User: The target is the host cell division inhibitor Icd-like protein from Gammaproteobacteria.

Target sequence: MREQPPTRHRPTLYLVYATPLADGRTVKDTVAARDEDEAYQKARELYPRDRFAVTVYLQSADDD

Starting antibody Fv: VH: QVQLKESGPGLVAPSQSLSITCTVSGFSLDDNVVHWVRQPPGKGLEWLGMMLDEDSKSYNSALKSRLSISKDNSKSQVFLKMNSLQTDDTAMYYCASNPLGLRYIIFYWGQGTSVTVSS VL: DIVMTQSPSSLAMSVGQKVTMNCKSSQSLLRRYDGNNALAWYQQKPGQSPKLLIYFASTRASGVPDRFIGSGSGTDFTLTISSVEAEDLADYFCQQNYRVPLTFGGGTKVEIK

Predicted complex (target, then binder):
Amino acid sequence: MREQPPTRHRPTLYLVYATPLADGRTVKDTVAARDEDEAYQKARELYPRDRFAVTVYLQSADDD
Amino acid sequence: QVQLKESGPGLVAPSQSLSITCTVSGFSLDDNVVHWVRQPPGKGLEWLGMMLDEDSKSYNSALKSRLSISKDNSKSQVFLKMNSLQTDDTAMYYCASNPLGLRYIIFYWGQGTSVTVSS
Amino acid sequence: DIVMTQSPSSLAMSVGQKVTMNCKSSQSLLRRYDGNNALAWYQQKPGQSPKLLIYFASTRASGVPDRFIGSGSGTDFTLTISSVEAEDLADYFCQQNYRVPLTFGGGTKVEIK
Repeated sequence: MREQPPTRHRPTLYLVYATPLADGRTVKDTVAARDEDEAYQKARELYPRDRFAVTVYLQSADDD
Repeated sequence: QVQLKESGPGLVAPSQSLSITCTVSGFSLDDNVVHWVRQPPGKGLEWLGMMLDEDSKSYNSALKSRLSISKDNSKSQVFLKMNSLQTDDTAMYYCASNPLGLRYIIFYWGQGTSVTVSS
Repeated sequence: DIVMTQSPSSLAMSVGQKVTMNCKSSQSLLRRYDGNNALAWYQQKPGQSPKLLIYFASTRASGVPDRFIGSGSGTDFTLTISSVEAEDLADYFCQQNYRVPLTFGGGTKVEIK
């Protein structure tokens, strides 16, 4: 049995920028997701709407 | 009073490289993404790429092998490099700003710098 | 890539007339997580760089006159100038900002008779 090639496609990574609604510094984080809707949902689990403004950005999809 | 200003070479010989500097003021590169867009004479707009940080760059896939974007936060500058220029790379080159809170929405554009690729 | 198609390619109107131009995307631009359409409109006057008019399909950017009205959802979008003025002579581009690569429509050239 042979190992798979090291060039196998990685999960898509999304950058998360979370800014406290109360005065504070923007926090940068990363989540893996199939698409942007999933990335945002995962980000909201970490950064609740009542405490943070959240934006997500695609990180690595075009590197392939 | 957000401002972006491009500075480039004007004229480039075919097969050579293009380097353009975008100098920004009125906003922080920590809170904004800078995009690069070009426009051939009399034609539409083509997105070239963007940079969030060194590990978070995205390029137009058709041009990716020829493009590199970098920045220097301490100088408030973003740099575009494009290799192997040909005559159809002749265009106005713009840098433009995108506030991080408004994903991929470009609010402010520089004045543009004209690049002509000719022998 | 998401293809953006604009129509008409050009039009000419007299001052005071209503201008309507259309933009169609090859995929839905509606973001389910916030209910916003990832569609922007830009104005480019002769010899100038583009200027943001509308984002989220219908939200006017600061300082943009009320006569500029963006509408539509999903794949079909419209920019309306309710009463065109001489200063509105420009090319108008739509752009999807749903995902990279960001793509623009081919533009609508508005001329004033």

Expert: All structures and binding effects discussed here are computed, not measured experimentally.

User: Numbering each chain sequentially, with target residues unprefixed, what do the antibody edits H:Ser56Asn and H:Ser58Tyr do?

Expert: In CDR-H2, H:Ser56 rests against Leu15 and Gln59, while H:Ser58 grazes Asp62. Predicted affinity increases, and this variant becomes the parent. The asparagine hydrogen-bonds to the Ser60 backbone, and the tyrosine to the Leu58 backbone while leaning on Ser60. Either bond may help anchor the loop.

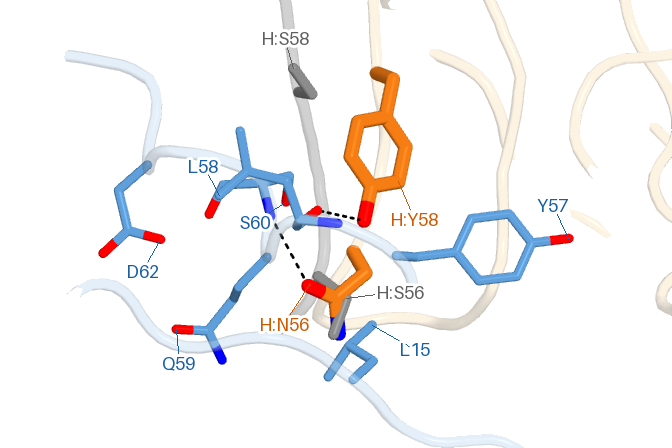
H:Ser56Asn and H:Ser58Tyr near Leu15, Leu58 and Ser60, with old side chains gray, new ones orange and target residues blue. Dashes in these pictures mark polar contacts in a single prediction; a bond that most other predictions lack is treated as absent in the text.

User: What about H:Tyr58Ser with L:Tyr33Gly?

Expert: H:Tyr58 holds Leu58 and Ser60; L:Tyr33, in CDR-L1, meets the helical Glu36, Asp37 and Tyr40. The calculation disfavors the pair. Serine makes no lasting contact, glycine bonds only through its backbone, and the pose shifts, probably for lack of ring packing.

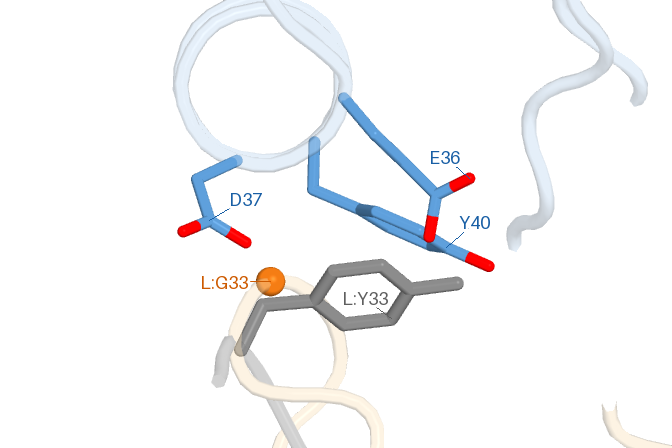
L:Tyr33Gly beside Glu36, Asp37 and Tyr40.

User: And H:Tyr58His alone?

Expert: The tyrosine donates a hydrogen bond to the Leu58 backbone. The edit is predicted to be neutral, so the parent stays. Histidine keeps that bond and the Ser60 packing, suggesting that another polar ring can serve.

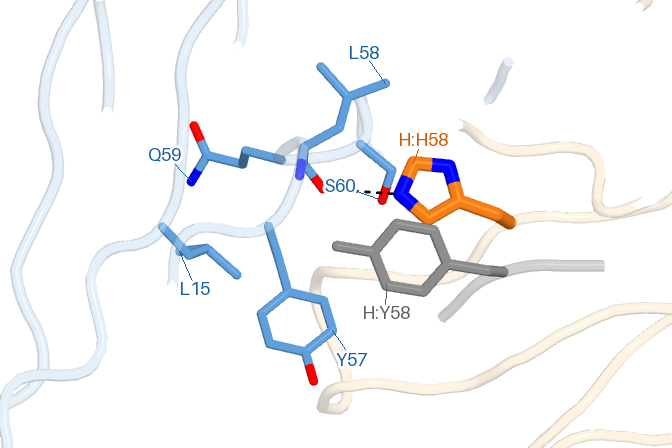
H:Tyr58His beside Leu58 and Ser60.

User: How about H:Asp53Ser with H:Tyr58Ser?

Expert: H:Asp53 only brushes Tyr17 and Lys28, while H:Tyr58 engages Leu58 and Ser60. Predicted affinity decreases. No reliable pose emerges, so blaming the lost tyrosine contacts is conjecture.

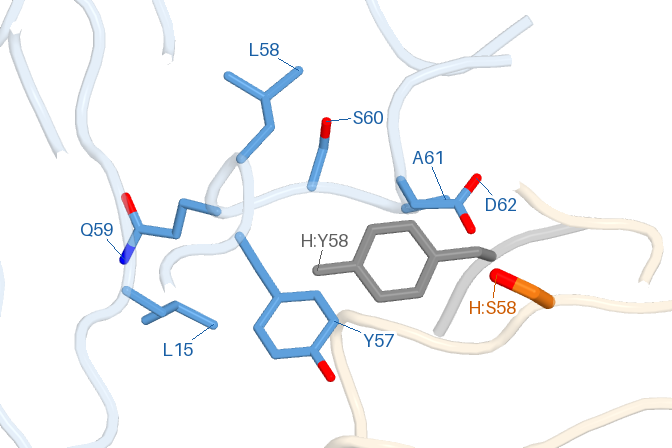
H:Tyr58Ser near Leu58, Gln59 and Ser60.

User: What happens with H:Gly101Asp, H:Arg103Thr and L:Arg31Glu?

Expert: H:Gly101 grazes Thr55, and both arginines form salt bridges with Glu36; H:Arg103 also contacts Thr55, Val56 and Tyr57. These edits are predicted to weaken binding. The pose is uncertain, but removing positive charges and adding negative ones plausibly repels the acidic helix.

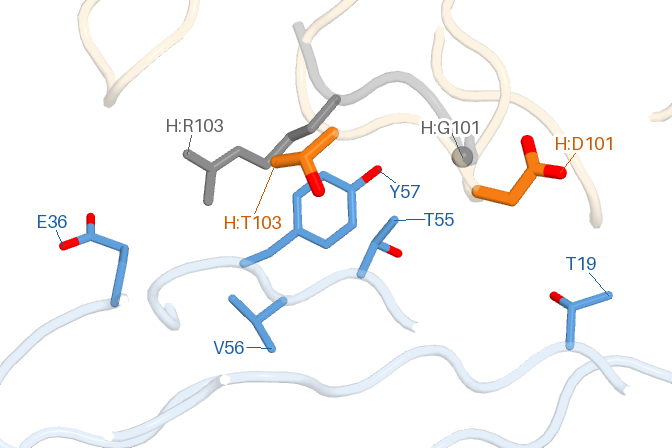
H:Arg103Thr and H:Gly101Asp near Glu36, Thr55 and Tyr57.

User: What does H:Tyr58Val do?

Expert: It replaces the ring that reaches Leu58 and Ser60, and is predicted to be deleterious. Valine scarcely reaches Leu58, and H:Asn56 loses its bond to the Ser60 backbone. Given the histidine result, reach and hydrogen bonding probably matter here.

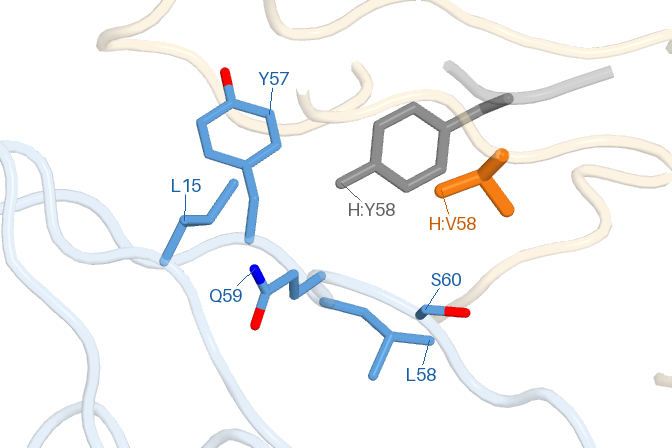
H:Tyr58Val beside Leu58 and Ser60.

User: And H:Leu52Ile, H:Tyr58Phe and H:Leu100Phe?

Expert: Both leucines lie against Tyr57, with H:Leu100 also bonding to it through the backbone and touching Tyr17; H:Tyr58 bonds to Leu58. The calculation disfavors this variant. H:Ile52 adds Tyr17 packing, H:Phe58 lacks the bonding hydroxyl, and H:Phe100 trades Tyr57 for Thr26 and Thr55. Either phenylalanine could be costly, though neither is tested alone.

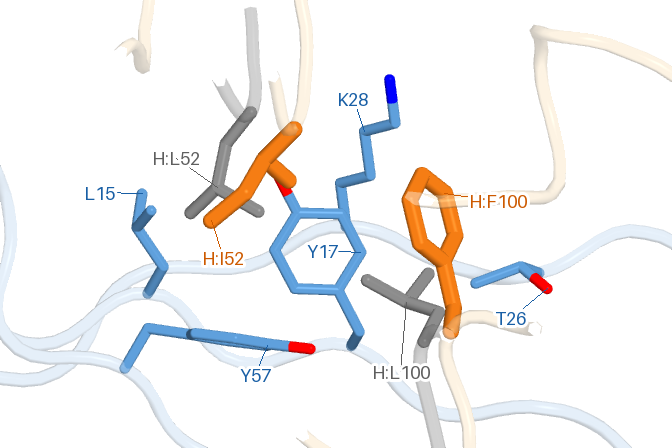
H:Leu100Phe and H:Leu52Ile near Tyr17, Thr26 and Tyr57.

User: What about L:Arg31Ala with L:Tyr33Lys?

Expert: The arginine pairs with Glu36, and the tyrosine covers Glu36, Asp37 and Tyr40. Predicted affinity decreases. There is no trustworthy pose, but lysine's charge may not compensate for a lost ring and salt bridge.

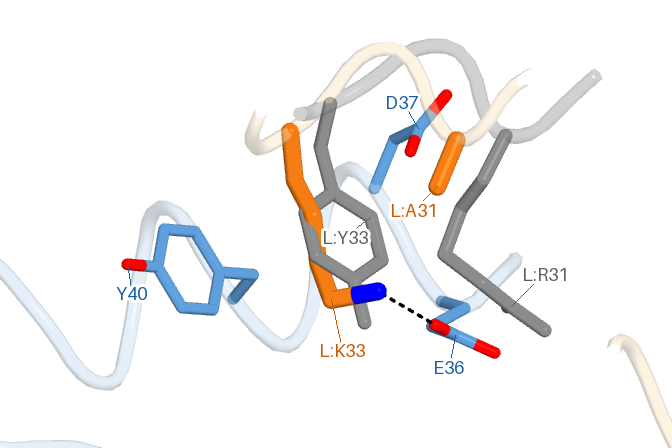
L:Tyr33Lys and L:Arg31Ala near Glu36, Asp37 and Tyr40.

User: And H:Gly101Gln?

Expert: This CDR-H3 glycine only skims Thr55. Predicted affinity increases greatly, making this the parent. Glutamine hydrogen-bonds to Thr19, Thr55 and the backbones of Tyr17 and Thr55, and rests against Ala53. Its long, neutral amide probably satisfies exposed polar groups on these strands, outweighing the loss of the L:Arg31 salt bridge.

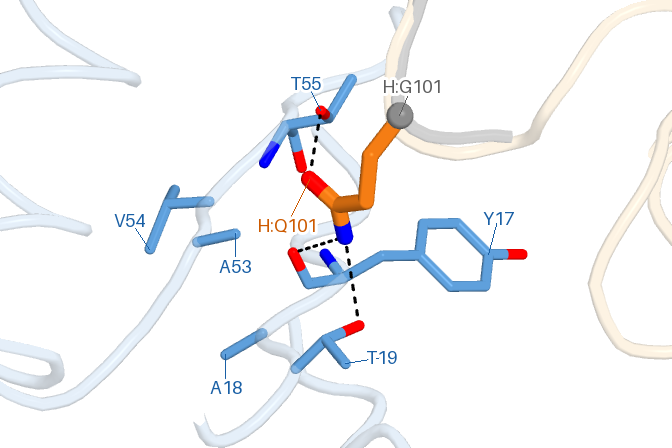
H:Gly101Gln among Tyr17, Thr19, Ala53 and Thr55.

User: How does H:Asn32His with H:Leu100Ile fare?

Expert: H:Asn32 has no persistent target contact; H:Leu100 touches Tyr17 and Tyr57. Predicted affinity is essentially unchanged, and neither edit is kept. Histidine gains no contact and isoleucine reproduces leucine's, which likely explains the tie.

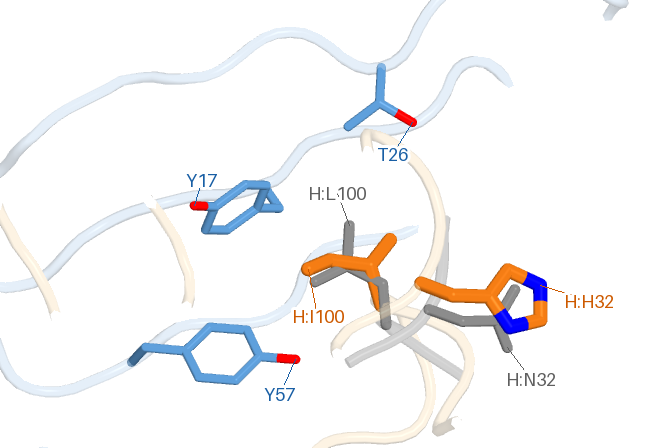
H:Leu100Ile and H:Asn32His with Tyr17, Thr26 and Tyr57.

User: What if H:Leu100Ile comes with H:Ile106Leu?

Expert: H:Leu100 touches the same tyrosines, while H:Ile106 has no stable target partner. The calculation favors this pair, which is carried forward. Contacts at both positions stay the same, but H:Asp31 now hydrogen-bonds to Thr26 and H:Asn98 to Tyr57, perhaps because CDR-H3 settles differently.

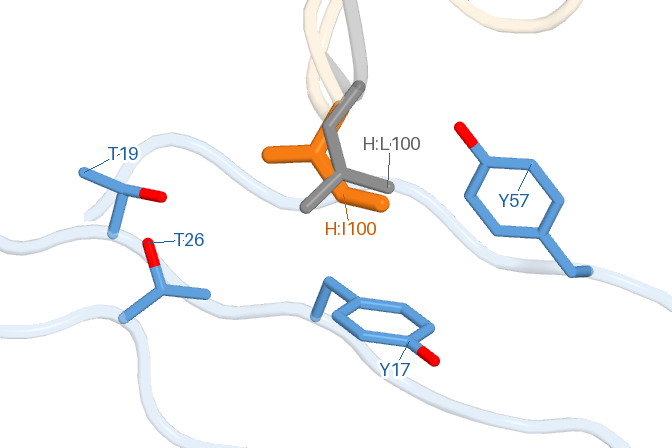
H:Leu100Ile near Tyr17, Thr26 and Tyr57.

User: What about H:Leu102Met, L:Asn36Lys and L:Asn97Thr?

Expert: None of the original residues consistently touches the target. The combination is predicted to be beneficial and becomes the parent. The replacements make no lasting contacts either, leaving the gain unexplained.

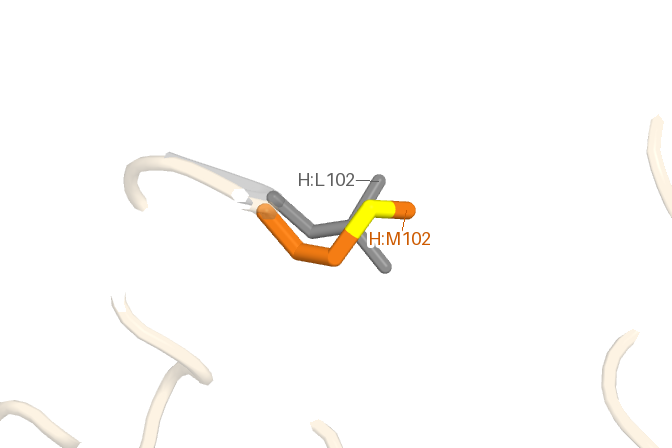
H:Leu102Met, with no target residue close enough to draw.

User: And H:Tyr58Ser, H:Ile100Leu and H:Gln101Leu?

Expert: H:Tyr58 holds Leu58 through Ser60, H:Ile100 touches Tyr17 and Tyr57, and H:Gln101 bonds to Tyr17, Thr19 and Ala53 through Thr55. Predicted affinity decreases sharply. H:Leu100 preserves its position's contacts, but H:Ser58 disengages and H:Leu101 merely grazes the strands. The lost hydrogen bonds are the likely cause.

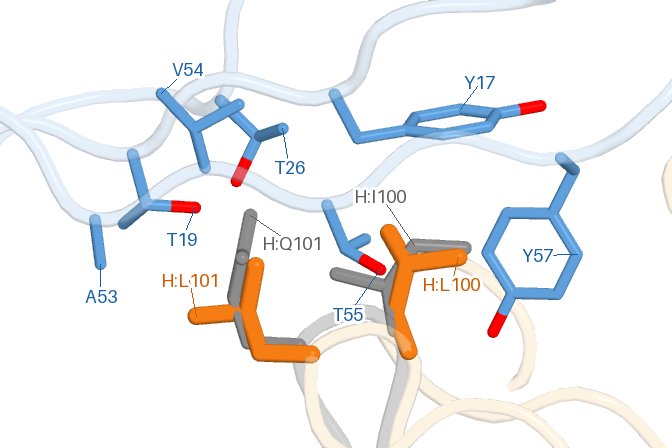
H:Gln101Leu and H:Ile100Leu near Tyr17, Thr19, Thr55 and Tyr57.

User: What do H:Val34Ile and L:Arg32Ser do?

Expert: H:Val34 has no regular target contact, while L:Arg32 forms a salt bridge with Asp37. The variant is predicted to be neutral and is not kept. Isoleucine adds no contact, and serine hydrogen-bonds to Asp37, possibly compensating for the bridge.

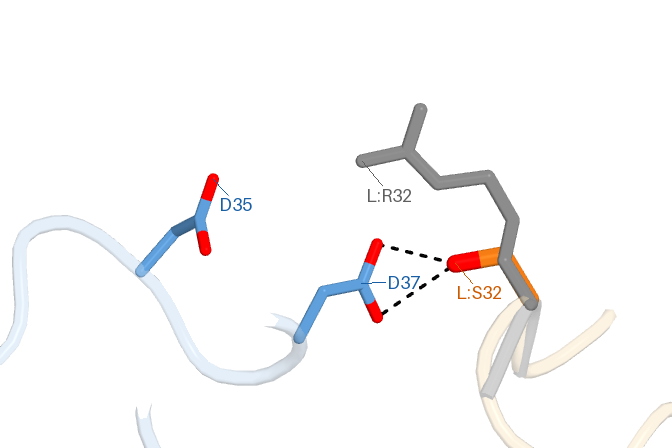
L:Arg32Ser beside Asp35 and Asp37.

User: How about H:Asn98Asp with H:Arg103Leu?

Expert: H:Asn98 bonds to Tyr57; H:Arg103 links Glu36 with the strand from Thr55 to Tyr57. The pair is predicted to weaken binding. Aspartate loses the bond, leucine retains only Tyr57 packing, and H:Gln101 loses bonds to Thr55. A new bridge from L:Arg99 to Glu36 apparently cannot offset this.

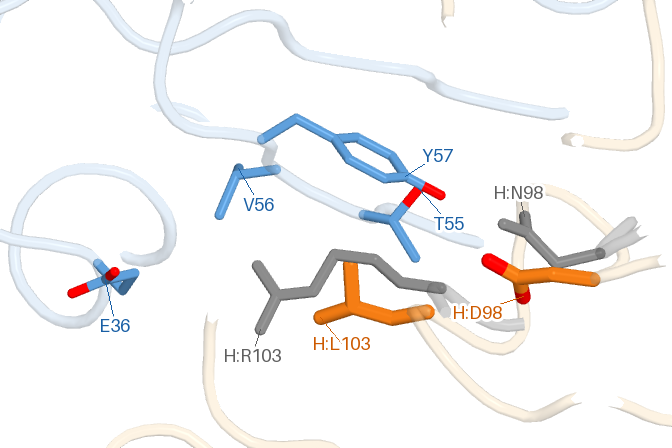
H:Arg103Leu and H:Asn98Asp near Glu36, Val56 and Tyr57.

User: And H:Asn98Leu, H:Gln101Leu and L:Tyr33His?

Expert: H:Asn98 bonds to Tyr57, H:Gln101 to the strands around Thr19 and Thr55, and L:Tyr33 to Glu36. The calculation strongly disfavors this variant. H:Leu98 disengages, H:Leu101 packs without hydrogen bonds, and L:His33 touches only Tyr40. Nonpolar contact seems a poor substitute for the polar network.

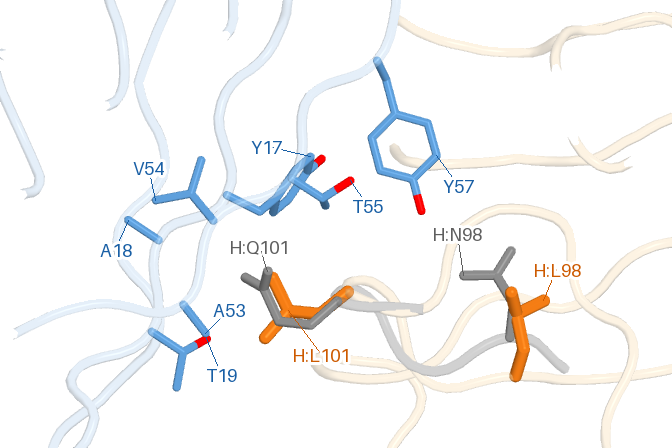
H:Gln101Leu and H:Asn98Leu near Tyr17, Thr55 and Tyr57.

User: Which design is best overall?

Expert: The parent carrying H:Ser56Asn, H:Ser58Tyr, H:Leu100Ile, H:Gly101Gln, H:Leu102Met, H:Ile106Leu, L:Asn36Lys and L:Asn97Thr has a confidently modelled interface and is predicted to bind far better than the start.

Its sequence: VH: QVQLKESGPGLVAPSQSLSITCTVSGFSLDDNVVHWVRQPPGKGLEWLGMMLDEDNKYYNSALKSRLSISKDNSKSQVFLKMNSLQTDDTAMYYCASNPIQMRYILFYWGQGTSVTVSS VL: DIVMTQSPSSLAMSVGQKVTMNCKSSQSLLRRYDGKNALAWYQQKPGQSPKLLIYFASTRASGVPDRFIGSGSGTDFTLTISSVEAEDLADYFCQQTYRVPLTFGGGTKVEIK

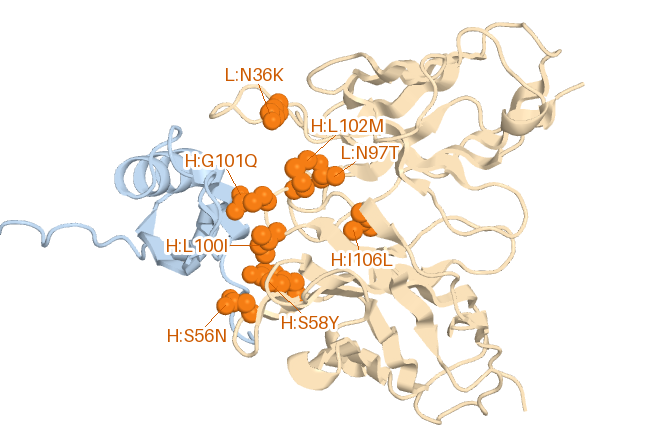
The final complex, with the target pale blue, the antibody pale orange and changed side chains as orange spheres.

User: What does this target want from a binder?

Expert: The predictions favor hydrogen bonds to its strands, most clearly from glutamine at H:101 and from a polar ring, tyrosine or histidine, at H:58. Leucine or isoleucine at H:100 suits Tyr17 and Tyr57, with H:Met50, H:Leu52, H:Asn98 and H:Tyr104 also surrounding Tyr57. The favored design meets the acidic helix with the positive charge of H:Arg103 and the ring of L:Tyr33, whereas L:Arg32 appears replaceable.

The calculations argue against small side chains at H:58. They also disfavor leucine at H:98 or H:101, phenylalanine at H:100, and removing H:Arg103 or L:Tyr33, although those warnings rest on combined edits.